# Reshaping a helical minibinder against a DUF1697 domain-containing protein

Our target is a DUF1697 domain-containing protein: MEHIILLRGVTPNGKNAIPKMSYLVDILTEAGFQQVRTYIQSGNIILESNLSLEEIREQVHTLIKEKIGADLKIIIKNKDIFKNIVQENPFGEHYLYDRVHVIFYQEPIQSLPLEKLKIDYGEEEICVGNHCLYLYLPRTAKQKKLNTNYLEKLFNVDLTMRKLNVVEKLLSK

We start from this 78-residue minibinder: QSERKRFIRRLIKAIKRATKRVLKAMNKAIDRVAKRIEKASGRNHSRLYAILIILLRQRSRFKRAARRILHRLEERLQ

Predicted complex (target, then binder):
Amino acid sequence: MEHIILLRGVTPNGKNAIPKMSYLVDILTEAGFQQVRTYIQSGNIILESNLSLEEIREQVHTLIKEKIGADLKIIIKNKDIFKNIVQENPFGEHYLYDRVHVIFYQEPIQSLPLEKLKIDYGEEEICVGNHCLYLYLPRTAKQKKLNTNYLEKLFNVDLTMRKLNVVEKLLSK
Amino acid sequence: QSERKRFIRRLIKAIKRATKRVLKAMNKAIDRVAKRIEKASGRNHSRLYAILIILLRQRSRFKRAARRILHRLEERLQ
Repeated sequence: MEHIILLRGVTPNGKNAIPKMSYLVDILTEAGFQQVRTYIQSGNIILESNLSLEEIREQVHTLIKEKIGADLKIIIKNKDIFKNIVQENPFGEHYLYDRVHVIFYQEPIQSLPLEKLKIDYGEEEICVGNHCLYLYLPRTAKQKKLNTNYLEKLFNVDLTMRKLNVVEKLLSK
Repeated sequence: QSERKRFIRRLIKAIKRATKRVLKAMNKAIDRVAKRIEKASGRNHSRLYAILIILLRQRSRFKRAARRILHRLEERLQ
């Protein structure tokens, strides 16, 4: 089964840097993960495994920490979930596709206190999807409030954000 | 010509007002459910949370539909 792993908190330098993506591929392949590849240095990993999602998540975290030294938060979904996320994009006609973003979380939706969301975010929009939250973040927004840091503080849950076009690219890898 | 554009501008204003009114009602319903969730536990919390998700999705759908209609009307002013 093919899975997509999103790393949160990868930095260009320091202890949470991944100096060589080819080394990341090598350590995961040596551990028994198959068809390992990465996309963009920010930490998008595609691989095949029959382990459970939680087992993969634990092993990948441990391998990165032990072999690279980075202590990174991990979100993992199977590839079919990513296909659904792209297909179910609520922001269609009259929205700029390159301004659509996806918020990923590992926990069940019931763990997100969605009642804490503000009633209105101006020109910015948030939509509750089946597998994620979708954000529309137009460059012309007068107030720019919706971002990963704001939502992590509001929900007290680890989140990561990707542009929808990056999610789409991950599917073609 | 100019009468048609004046009519379209008046229609845009009317739709914006109606949209605000509907969103205000939707927001009140969402706020009431959110407050009930704060006091709820167990299966009642789960039931209220499911209602919240439905209401949030309905509001998002309404906002997108209103945006689509207004955008089409604004194109006709060009």

The target's site spans a loop from Pro90 to Tyr95, a partly helical stretch from Ile109 to Asp120, and a strand from Glu125 to Val128 with its flanking loops. The binder lays its second helix across this surface, with its first helix alongside. Residues numbered up to 78 are the binder's; all higher numbers are the target's.

Every structure here is predicted, and each verdict on binding is computed from those models rather than measured. We compare each mutant with the incumbent, the best design so far.

## Leu52→Met + Arg57→Leu + Lys63→Ala

Predicted binding is sharply reduced, and the mutant finds no reliable placement. On the second helix, Leu52 had rested against target Leu114 and Glu115, while Arg57 hydrogen-bonded to Asn130 and the backbone of Val128 and Gly129. Leucine cannot supply those bonds, a plausible cost, though Met52 and Ala63 may contribute.

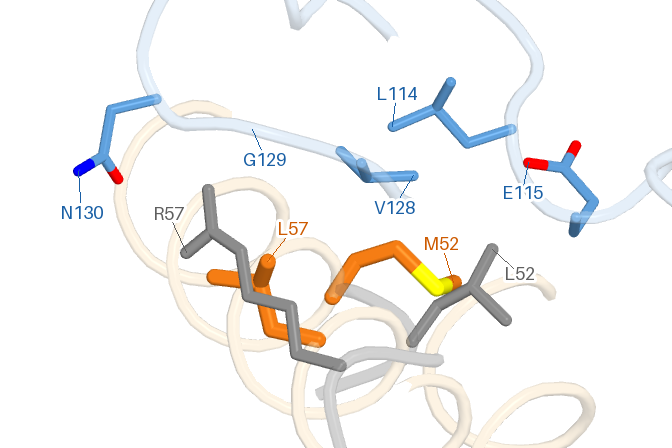
Arg57→Leu and Leu52→Met near Leu114, Glu115 and Val128 to Asn130, with old side chains gray, new ones orange and target residues blue. The close-ups each come from a single predicted structure, whose polar contacts are dashed; the text goes by what most predictions agree on, which may be fewer bonds.

## Ala34→Leu + Arg64→Asp

This mutant ranks far lower. Leu34, on the first helix, keeps alanine's contact with Glu115. Arg64 had bonded to the Pro90 backbone and lain against Pro90, Phe91 and Tyr95; the short aspartate manages only a bond to the Gly92 backbone. Losing arginine's reach across this loop probably matters.

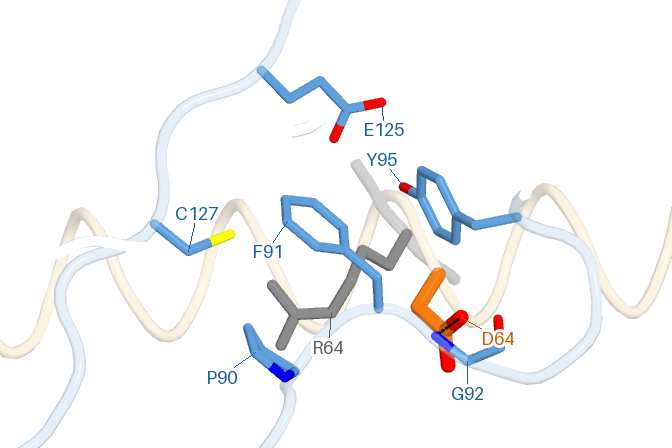
Arg64→Asp beside target Pro90, Phe91, Gly92 and Tyr95.

## Tyr49→His + Arg67→His

Predicted binding is improved, and both swaps enter the incumbent. His49 gives up tyrosine's contacts with Ile109 but keeps Gln110, Leu114 and the Leu112 backbone bond. Farther along the helix, His67 preserves arginine's His94 backbone bond and Tyr95 contact while adding packing against His94. Compact, polar rings may suit both spots, but we cannot divide the credit.

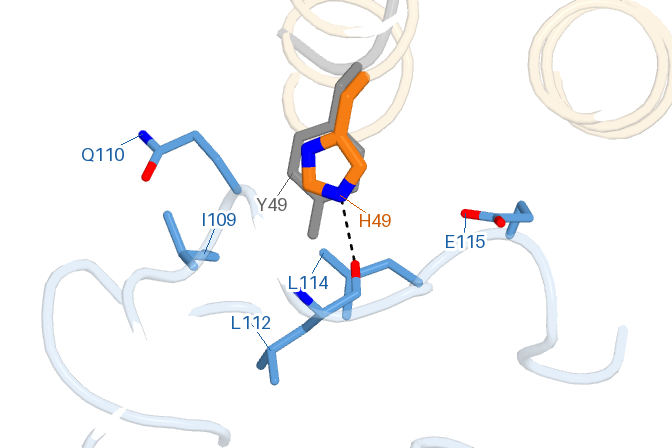
Tyr49→His among target Ile109, Gln110, Leu112 and Leu114.

## Ile53→Val + Arg72→Lys + Glu75→Lys

The modelled interaction gets weaker. Ile53 had reached the nonpolar Ile109 and Leu114, whereas valine, one carbon smaller, only grazes the target. Lys72 still touches His94 but loses the Glu93 salt bridge, and Lys75 reverses a peripheral charge. Thinner hydrophobic packing is one likely cause.

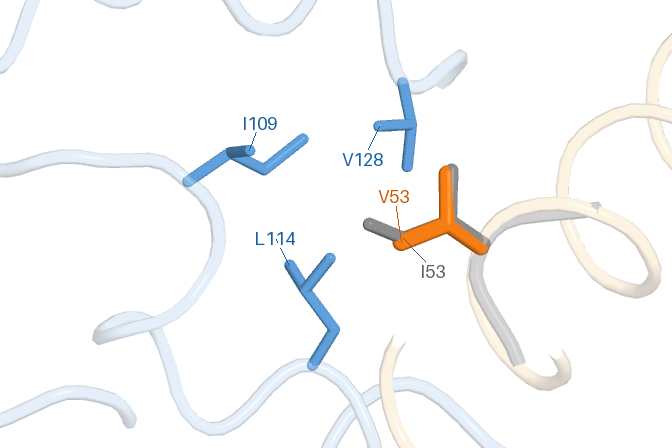
Ile53→Val facing target Ile109, Leu114 and Val128.

## Gln1→Ser + His49→Gln

Predicted binding is essentially unchanged, so we keep the incumbent. Position 1 makes no lasting contact either way. Gln49 trades histidine's packing and Leu112 bond for a bond to the Gln110 backbone, suggesting some freedom in how this position is anchored.

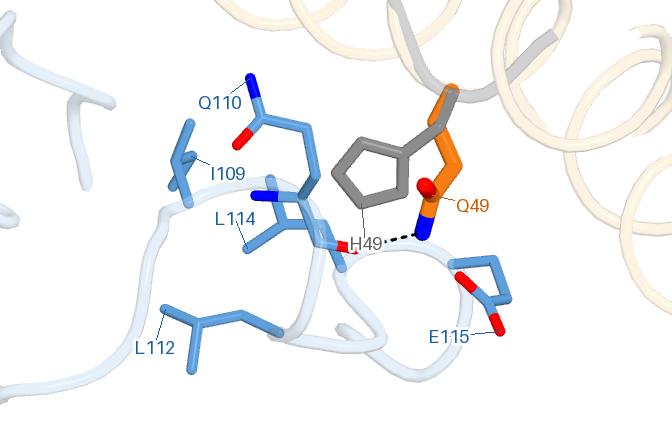
His49→Gln near target Gln110, Leu112 and Leu114.

## Leu52→Lys + Arg68→Glu + Glu75→Gln

Here the mutant ranks far lower, with no dependable binding arrangement. Lysine brings a charge to where leucine met Leu114. Glu68 replaces an arginine that lay against His94, putting an acid near the acidic Glu93, and Gln75 removes a charge. Either end of the interface could be responsible.

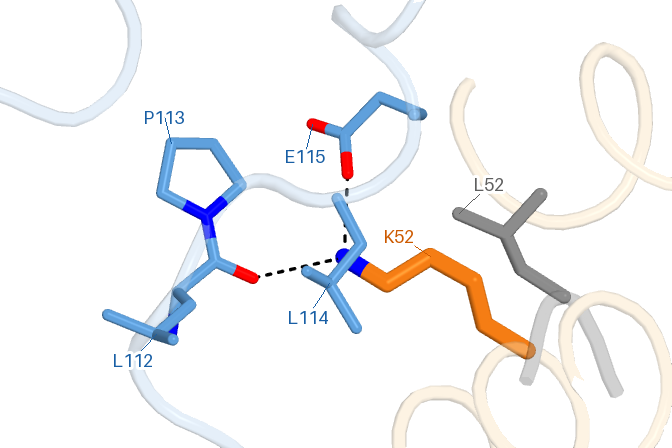
Leu52→Lys near target Leu114 and Glu115.

## Asn27→Leu + Leu56→Ile + Arg72→Phe

The ranking hardly moves. Leu27 touches Ile119 as asparagine did, and Ile56 leaves Leu114 and Val128 for Ile119. Phe72 abandons Glu93 and His94, so that salt bridge looks dispensable, at least with extra packing around Ile119.

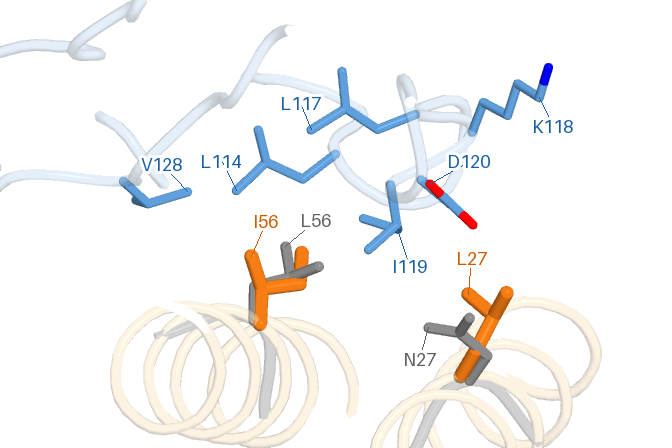
Leu56→Ile and Asn27→Leu around target Leu114, Ile119 and Val128.

## Leu52→Lys + Arg59→His

Predicted binding is much weaker. Lys52 forms a salt bridge with Glu115, and His59 settles against Ile119, which arginine only brushed. But positions 52 and 53 both lose Leu114, and Leu56 loses Val128. An ion pair seems poor compensation for disturbing this hydrophobic cluster.

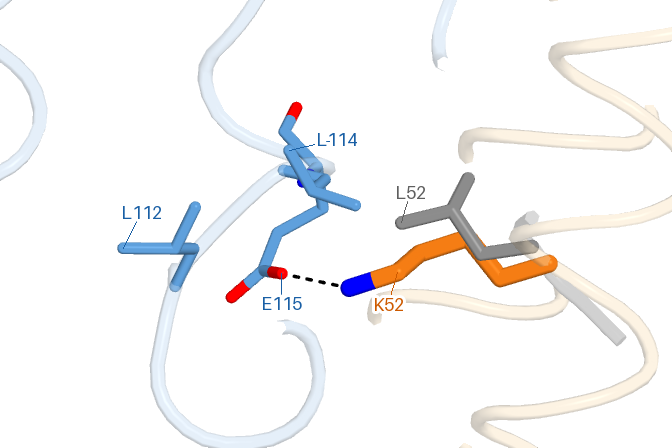
Leu52→Lys beside target Leu112, Leu114 and Glu115.

## Leu56→Phe + Ser60→Val + Arg64→Val

Together, these swaps are expected to hurt. Phe56 adds Leu117 to its partners, and Val60 adds Phe91 to serine's Cys127 contact. Val64, however, keeps only Tyr95, and His67 loses its His94 backbone bond. The added packing may not repay the lost hold on the loop.

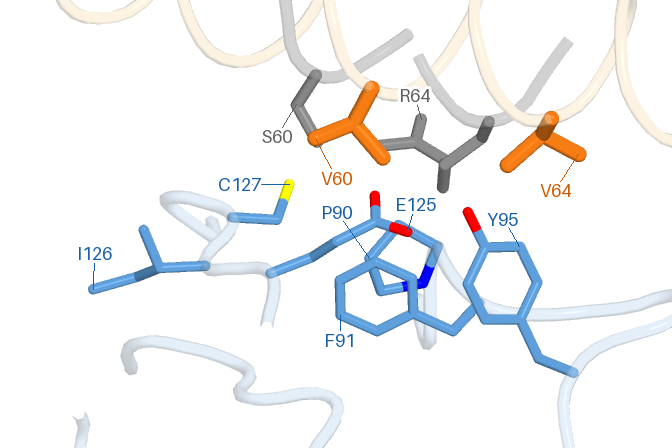
Arg64→Val and Ser60→Val near target Pro90, Phe91, Tyr95 and Cys127.

## Arg57→Val + Arg64→Phe

Predicted binding is reduced, and the binder shifts on the target. Val57 cannot make arginine's bonds to Val128, Gly129 and Asn130, while Phe64 merely rests on Pro90. Both arginines offered hydrogen bonds to backbone oxygens, so they may help position the helix.

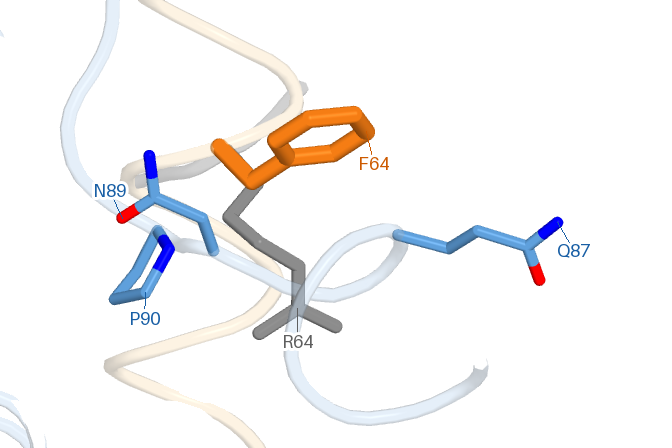
Arg64→Phe near target Gln87, Asn89 and Pro90, with the old binder laid onto the new pose.

## Asn27→Val + Leu56→Phe + Ser60→Gln

The modelled interaction gets much weaker. Val27 keeps Ile119, Phe56 again adds Leu117, and Gln60 still meets Cys127. Yet Arg64 loses Phe91 and Tyr95, and Arg68 loses His94. Perhaps the larger side chains in mid-helix lever the binder away from the loop.

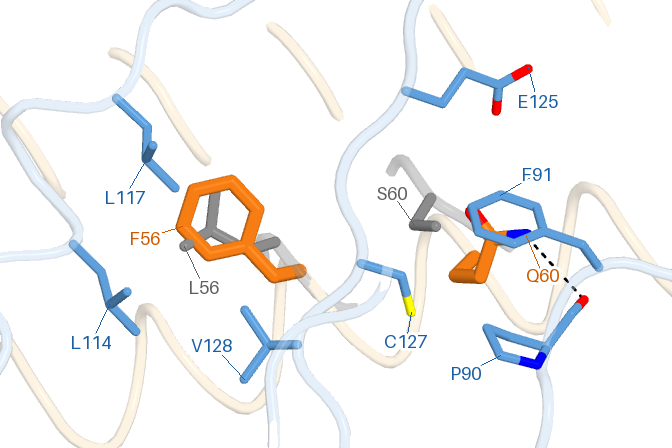
Leu56→Phe and Ser60→Gln near target Phe91, Leu114, Leu117, Cys127 and Val128.

## Ala34→Met + Leu52→Val + Arg72→Leu

This mutant ranks about level with the incumbent. Met34 extends from Glu115 to Ile119, Val52 only skims Leu114, and Leu72 lets go of Glu93 and His94. A smaller nonpolar residue at 52 thus appears tolerable, possibly because methionine compensates.

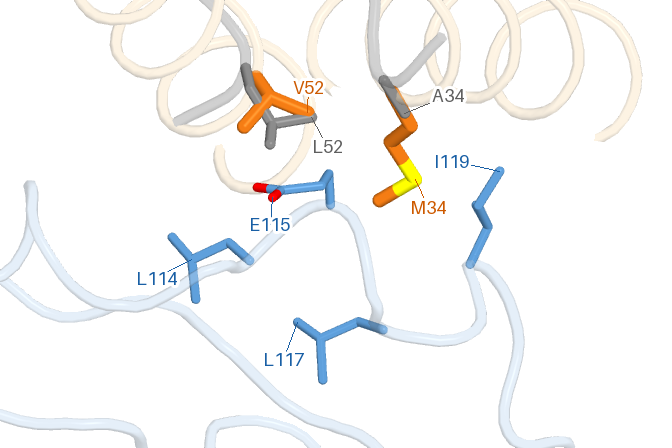
Ala34→Met and Leu52→Val around target Leu114, Glu115 and Ile119.

## Arg72→Met + Glu75→Ile

Predicted binding is weaker. Met72 loses the Glu93 salt bridge, and Ile75 loses glutamate's faint touch on His94. Since that bridge has disappeared before without a net penalty, suspicion falls on position 75, though its contacts explain little.

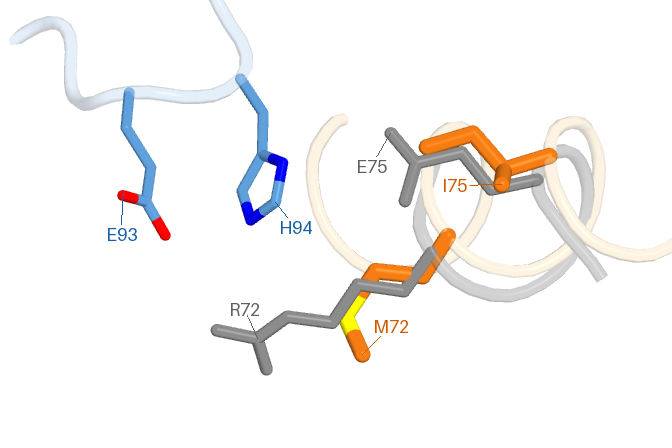
Arg72→Met and Glu75→Ile near target Glu93 and His94.

## Ala34→Gln + His67→Ile

We see no real change in predicted binding. Gln34 adds hydrogen bonds to the backbone of Glu115 and Leu117, while Ile67 surrenders histidine's hold on His94 and scarcely reaches Tyr95. Gain and loss may cancel.

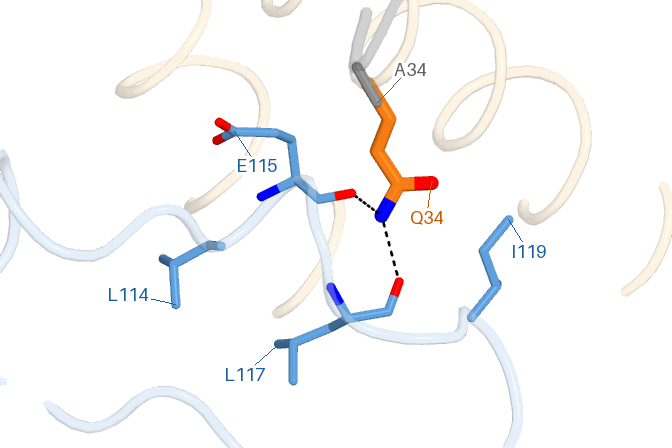
Ala34→Gln near target Glu115 and Leu117.

## Ala29→Arg + Glu38→Arg + Glu75→Asp

This mutant ranks higher and becomes the incumbent, with all three swaps. On the first helix, Arg38 bonds to the Glu115 backbone, where glutamate made no steady contact. Position 29 stays off the target, and Asp75 remains a marginal, acidic neighbour of His94. Ile30 and Arg59 gain Ile119, although the hold on His94 loosens. Added positive charge plausibly suits this acidic site, but no swap is tested alone.

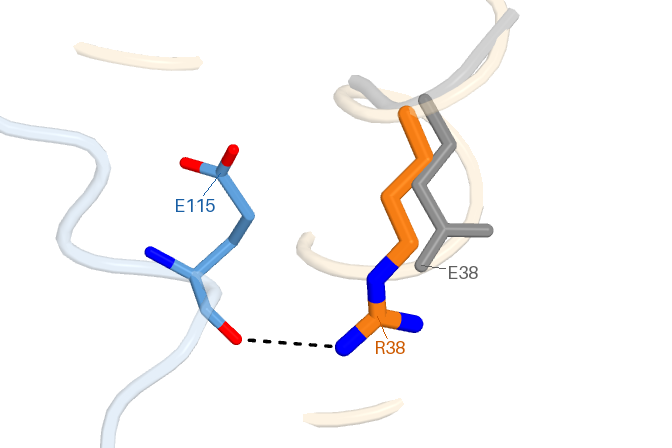
Glu38→Arg beside target Glu115.

## Lys63→Tyr + Asp75→Thr

Predicted binding is greatly reduced. In the incumbent, Lys63 pairs with Asp120, bonds to the Gly122 backbone and lies against Glu125. Tyrosine keeps only the last contact, and Arg59 also loses its Asp120 salt bridge. That acidic patch probably prefers a cation, though Thr75 also removes a charge and a slight His94 contact.

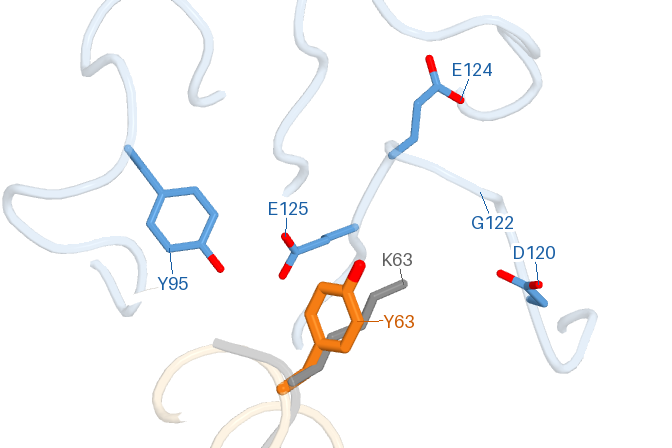
Lys63→Tyr among target Asp120, Gly122 and Glu125.

## What this target wants

The best design carries Ala29→Arg + Glu38→Arg + Tyr49→His + Arg67→His + Glu75→Asp. It ranks far above the start, with a confidently modelled interface.

Its sequence is: QSERKRFIRRLIKAIKRATKRVLKAMNKRIDRVAKRIRKASGRNHSRLHAILIILLRQRSRFKRAAHRILHRLEDRLQ

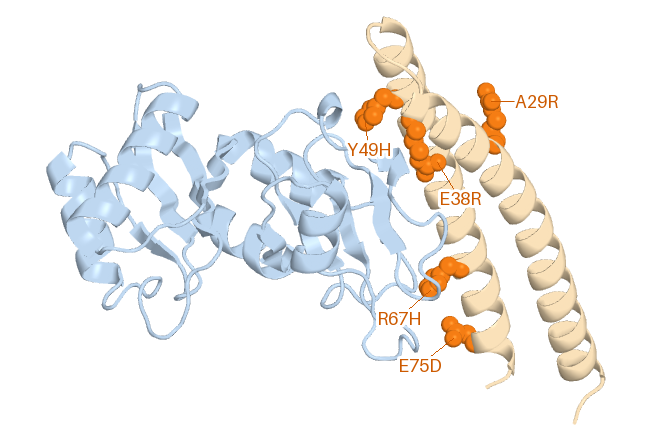
The final complex, with the target pale blue, the binder pale orange and side chains changed from the start as orange spheres.

With the caution that every mutant combines swaps, the predictions favor aliphatic side chains at binder positions 52, 53 and 56, covering target Ile109, Leu114 and Val128, and a small serine at 60 against Cys127. Around that core they favor long, basic residues: Arg57 and Arg64 bonding to backbone, Arg59 and Lys63 meeting Asp120, and Arg38 reaching Glu115. Histidines suit 49 and 67, while 27, 34 and 72 appear more permissive.

They argue against lysine at 52, extra bulk at 56 and 60 together, and replacing Arg57, Lys63 or Arg64 with uncharged or acidic residues. They also favor keeping an acid at 75: every mutant without one ranks lower, for reasons the contacts leave unclear.